The target was a CS domain-containing protein from Stramenopiles.

Target sequence: MVATPRFHVTQDAAWVFVHVHVPFVRVSDMEFYVDNVDFTFFCKPYLLKLHFPHEVVDDELAKAVYDPNKENGTIVVHLPKKEPGQEFPDLDIPTSNGVSE

Starting nanobody, numbered sequentially rather than by an antibody scheme: EVQLVESGGGVVQPGGSLRLSCAASGSSFTILSSAWYRQAPGKQRELVALILSSGFIISADSVKGRFTISRVNAKDTVYLQMNSLRPEDTALYYCYMHVDEDGGEVEYWGQGTLVTVSS

The predicted pose of the binder on its target:
Amino acid sequence: MVATPRFHVTQDAAWVFVHVHVPFVRVSDMEFYVDNVDFTFFCKPYLLKLHFPHEVVDDELAKAVYDPNKENGTIVVHLPKKEPGQEFPDLDIPTSNGVSE
Amino acid sequence: EVQLVESGGGVVQPGGSLRLSCAASGSSFTILSSAWYRQAPGKQRELVALILSSGFIISADSVKGRFTISRVNAKDTVYLQMNSLRPEDTALYYCYMHVDEDGGEVEYWGQGTLVTVSS
């Protein structure tokens, strides 16, 4: 059984930031998948799938920052834009993705 | 069957740098993920940085921008480059590896290497 975590998406000129609230998880169990416009975060029982309007880069520059004290565990995923300066519309609107894996 | 050997700890002044390394040795294993954890006296062990099998990096907010984890898969070695060190970084730093060995997934911990940041 999986649950959709609470999340929020922000951006700047070069980066997309996916803020995922994941209380009480082991960080070493996290999995991240990025493929062009598709982003998947999995850490049992949480599953988050997002589809971006423009491409992000899935190379070694993608990274995450974890704060165990923020809302009992928050991870912020930093995804570089494939084209820096490209505006990603509607990222401030919370989304959920019901697409099955 | 896998043994982790840590090195690089020591005493350094605030603002200084250290590089920790951790090499895995043994037979018939594949490293899935590697990490550095730290434990200061009287505190819980906490994640410092983690690199997943995919190469994806997770860092603790407290060390963001100052510490960089990296690996060399051909050497079965993970590194932690620690810059702009602060007294709050004083801790015993543990290497962690999650490995696949002969059909099973096993977690290994190093013995720890002490980092002391003081003037």

All structures and binding effects here were computed, not measured, and may be mistaken.

The first design, I58Y, was computed to be strongly unfavorable against the starting nanobody, which served as the reference. In the binder's CDR2, I58 had nestled among the target's V27, M30, F32, A64 and I75, all nonpolar residues. With tyrosine, no reliable binding arrangement emerged, so there were no new contacts to inspect. Its large ring and polar hydroxyl probably suited this patch poorly.

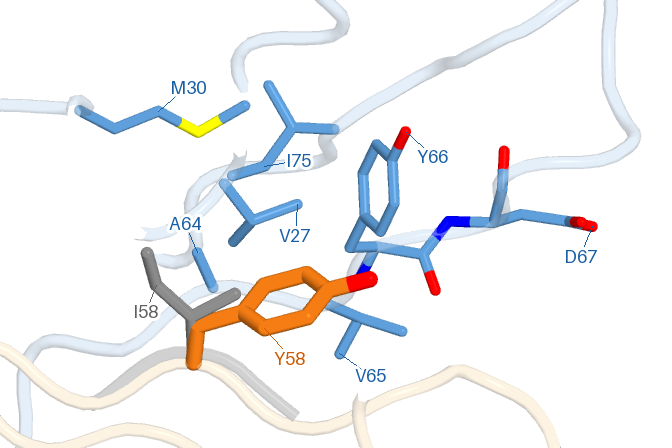
I58Y laid onto the earlier pose near target V27, M30, A64 and I75, with the old side chain gray, the new one orange and target residues blue. Dashes in these pictures mark polar contacts in a single prediction; the text goes by what most predictions agree on, which may be fewer bonds.

F56R was also computed to be highly unfavorable. The CDR2 phenylalanine had rested against target F32, A62, K63 and A64, whereas the arginine variant could not be placed with confidence. Trading an aromatic ring for a flexible, charged side chain likely removed useful hydrophobic packing.

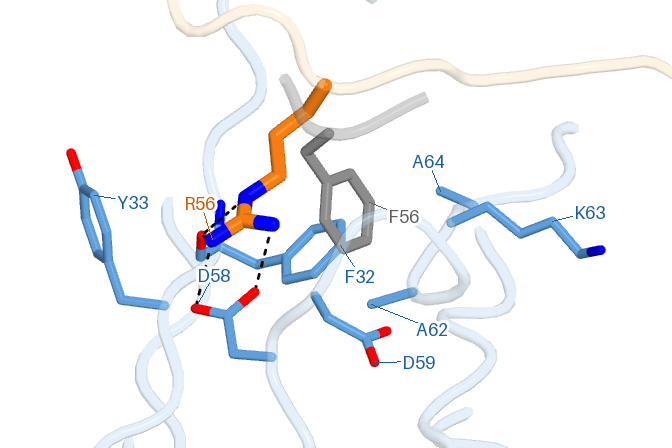
F56R beside target F32, A62, K63 and A64.

For F56I+I58V+S59Y, the computed effect was unfavorable. Both smaller side chains reached less of the target: I56 retained only F32, and V58 only A64. Binder Y59 preserved serine's backbone hydrogen bonds to target A64 and Y66, while binder L52 shifted from target F32 to S28 and M30. Thinner CDR2 packing was a plausible cause, though no single replacement could be blamed.

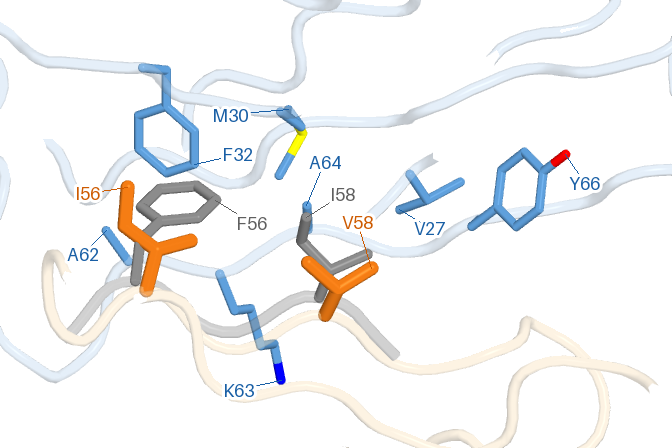
I58V and F56I with target V27, M30, F32 and A64.

L52M was computed to be favorable and became the reference. Like the leucine before it, this CDR2 methionine lay against target F32, and elsewhere binder I58 lost touch with target M30. The contacts did not explain the gain, although a flexible nonpolar chain may have fitted the aromatic ring more comfortably.

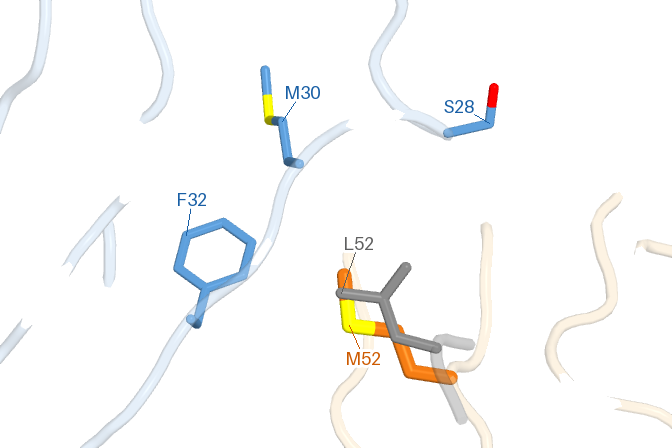
L52M near target S28, M30 and F32.

Adding I57M was computed to be essentially neutral, and it was not kept. Either residue at this CDR2 position formed a main-chain hydrogen bond with target A64. Because that bond did not involve the side chain, exchanging these hydrophobic residues presumably mattered little.

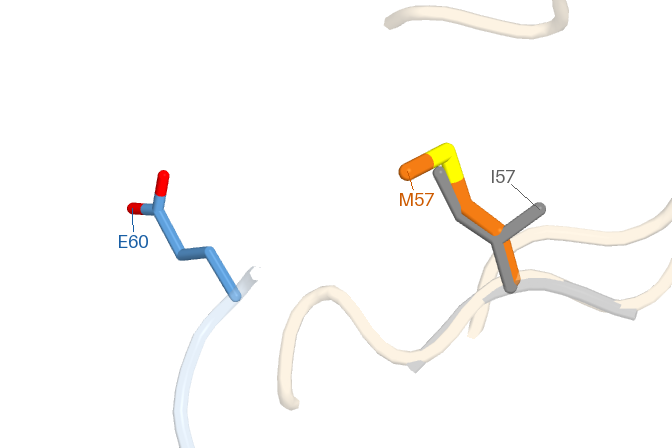
I57M with target E60.

The computed result of M52S was unfavorable. Serine gave up methionine's packing against target F32 and only grazed M30 and E31. Binder S53 and S54 gained hydrogen bonds to target E31, and framework L47 met target Y66. Binder D61, however, lost its backbone bond to Y66 and its contact with the similarly charged target D67. The new polar bonds apparently did not repay the losses.

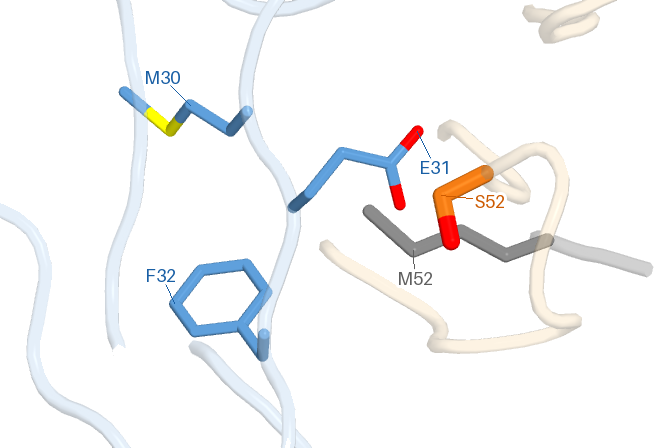
M52S next to target M30, E31 and F32.

Together, I58Y+S59V+Y96F were computed to be very unfavorable. In the reference, binder I58 had filled the nonpolar patch, S59 had bonded to the backbone of target A64 and Y66, and Y96 in CDR3 had touched target S28. The variant gave no trustworthy complex. Since I58Y alone had done the same, it may have sufficed here, leaving the effects of the other replacements unknown.

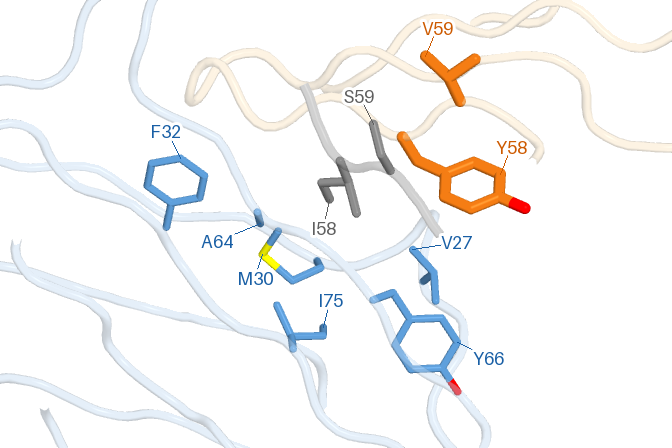
I58Y and S59V among target V27, F32, A64, Y66 and I75.

S33R, in CDR1, was computed to be favorable and joined L52M in the reference. Serine had made no lasting contact with the target. Arginine reached across to lean on target S28 and hydrogen-bond with the backbone of S28 and M30. Its length and its hydrogen-bond donors, well matched to backbone carbonyls, probably turned an idle position into a useful one.

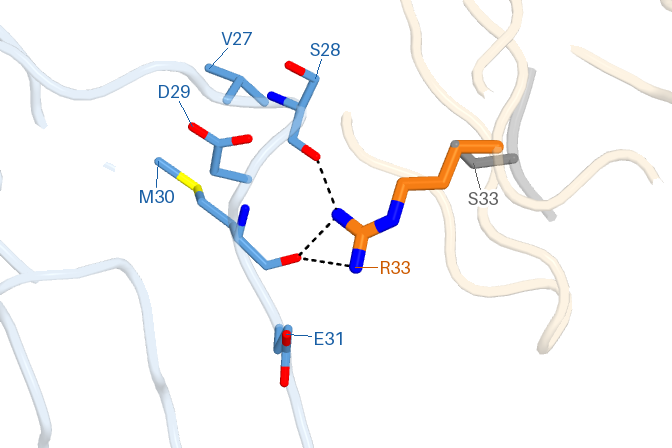
S33R alongside target S28, D29, M30 and E31.

M52N had a large unfavorable computed effect. Where methionine had packed against target F32, asparagine merely brushed M30, E31 and F32. Binder R33 gained a salt bridge to target E31 but lost its bond to the M30 backbone. Taken with the serine result, this suggested that position 52 needed a nonpolar side chain able to cover F32.

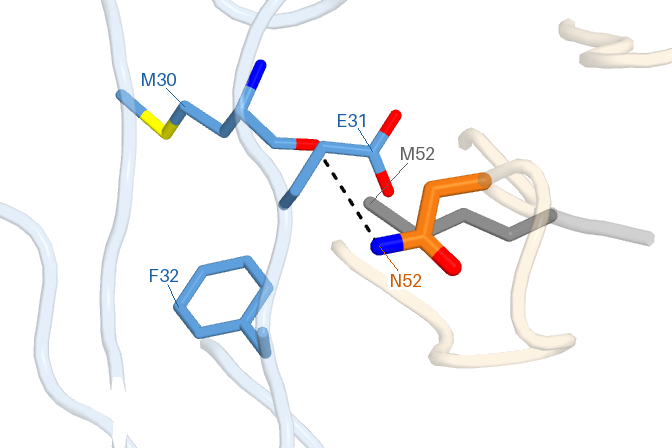
M52N near target M30, E31 and F32.

I58Y, now made in the reference carrying S33R+L52M, was again computed to be strongly unfavorable. Isoleucine had contacted target V27, F32, A64 and I75, and tyrosine once more left the binder without a dependable placement. The gains elsewhere evidently could not compensate.

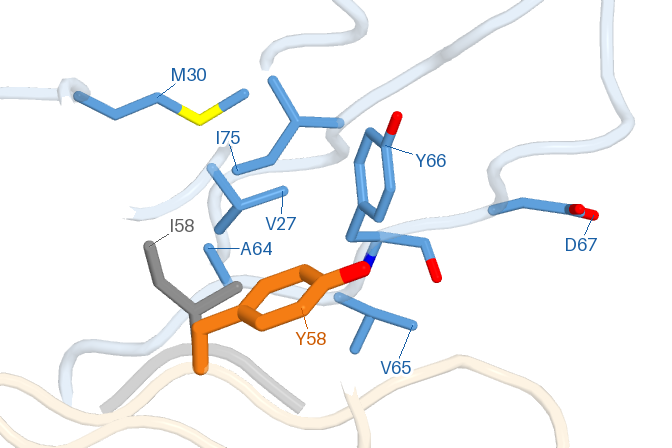
I58Y superimposed on the earlier pose, with target V27, M30, A64, Y66 and I75.

The combination S59T+H98K+V106I was computed to be favorable, and all three replacements entered the reference. In CDR3, H98 had lacked a stable contact, but K98 formed a salt bridge with target D29 and a hydrogen bond to the S28 backbone, despite lying near the target's positive R26. Binder T59 kept the backbone bonds to target A64 and Y66, and position 106 still had no consistent partner. Binder R33 also gained a salt bridge to target E31. Lysine offered the most visible explanation, but its contribution was not isolated.

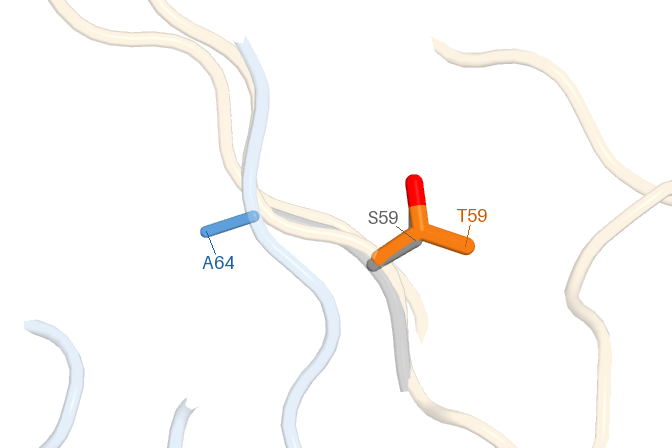
S59T beside target A64.

I57M+I58V+Y96S was computed to be markedly unfavorable. Binder M57 maintained the backbone bond to target A64, but V58 held only F32 and A64, letting go of V27 and I75. Target S28 lost its packing with binder positions 96 and 50, along with its hydrogen bond from K98. Binder E107 no longer sat near the like charge of target D29, which was seemingly little help. As I57M alone had been neutral earlier, the shortened side chains at 58 and 96 were the likelier causes.

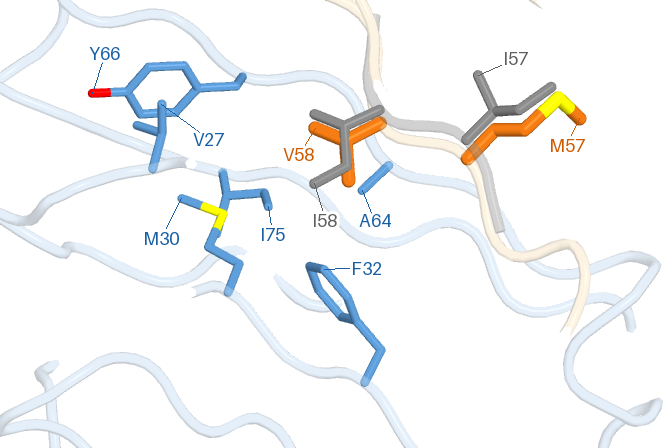
I58V and I57M with target V27, F32, A64 and I75.

With I57Y, the computed change was unfavorable. Tyrosine retained the backbone bond to target A64 and added packing against K63, so the contacts did not account for the decline. An extra contact was no guarantee of better predicted binding.

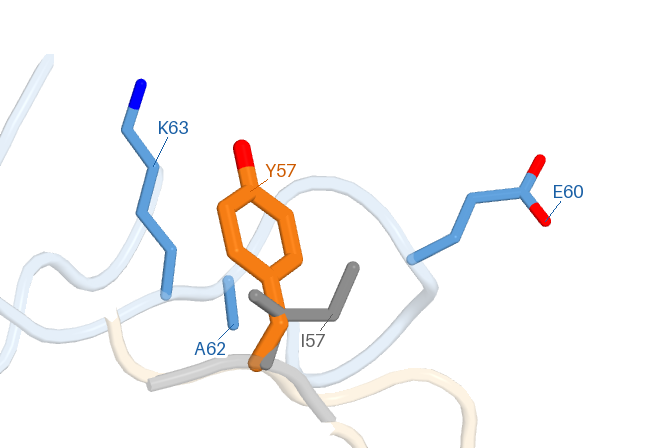
I57Y near target E60, A62 and K63.

R33F was computed to be highly unfavorable. Phenylalanine rested on target S28 but could reproduce neither arginine's hydrogen bonds to the S28 and M30 backbone nor its salt bridge with E31. Binder K98 also lost its bond to target S28, while binder E107 was no longer close to target D29. This stretch of the target appeared to reward polar partners more than bulk.

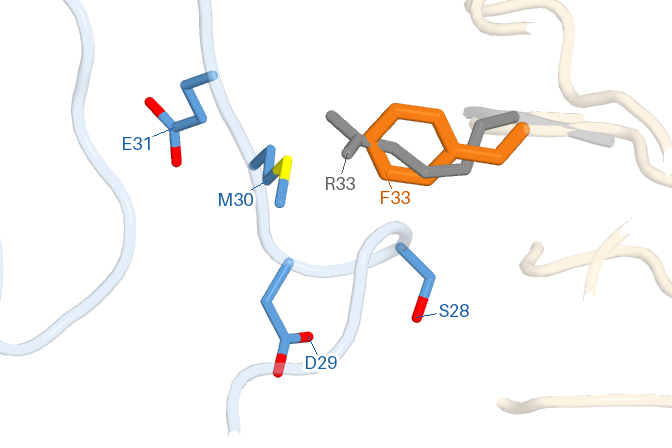
R33F alongside target S28, D29, M30 and E31.

The computed outcome for I58M was unfavorable. Methionine kept target V27, A64 and I75 and added M30 and Y66, but lost F32. Binder M52 also left F32, and both it and binder F56 picked up M30, while binder K98 lost its bond to target S28. Hydrophobicity alone seemed insufficient, and isoleucine's branched shape may have better organized the packing around F32.

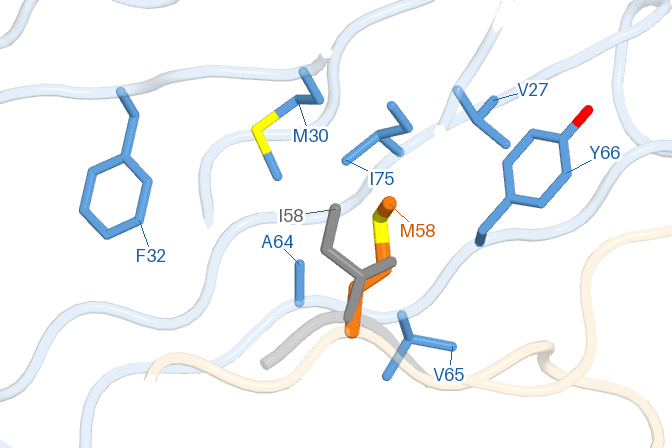
I58M among target V27, M30, F32, A64, Y66 and I75.

I58W was computed to be unfavorable by a wide margin. Isoleucine's fit against target V27, F32, A64 and I75 gave way to a complex too uncertain to interpret. As with tyrosine, the aromatic side chain was probably too large for the space.

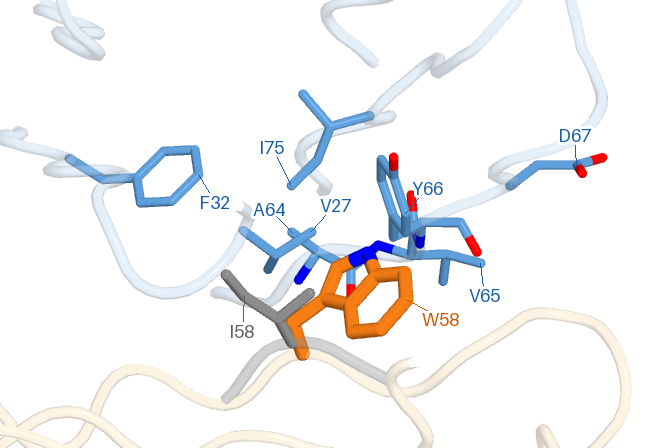
I58W overlaid on the earlier pose, with target V27, F32, A64 and I75.

The best design overall carried S33R+L52M+S59T+H98K+V106I. It was computed to be far more favorable than the start, and its interface was predicted with confidence.

Its sequence was: EVQLVESGGGVVQPGGSLRLSCAASGSSFTILRSAWYRQAPGKQRELVALIMSSGFIITADSVKGRFTISRVNAKDTVYLQMNSLRPEDTALYYCYMKVDEDGGEIEYWGQGTLVTVSS

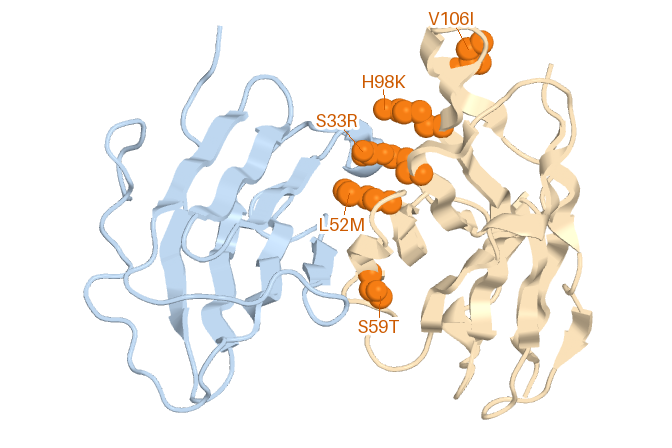
The whole final complex, with the target pale blue, the binder pale orange and side chains that differ from the start as orange spheres.

For this target, the predictions favored a closely fitted, nonpolar CDR2. Binder I58 sat against target V27, F32, A64 and I75, with F56 and M52 also covering F32. Isoleucine outperformed every alternative tried at 58, although valine appeared only in combinations. Phenylalanine fared best at 56, and methionine did better than leucine at 52. Binder positions 57 and 59 paired with the target's strand through their backbones, accepting isoleucine or methionine at 57 and serine or threonine at 59.

Beside that core, the predictions favored long, positive side chains facing target S28 through E31. Arginine at binder position 33 had direct support, and lysine at 98 had support as part of a combination. The best design also retained Y96 against target S28 and E107 paired with target R26. The changes to avoid were aromatic residues at 58, polar residues at 52, arginine at 56, tyrosine at 57, phenylalanine at 33, and combinations that shrank the side chains packed against the target.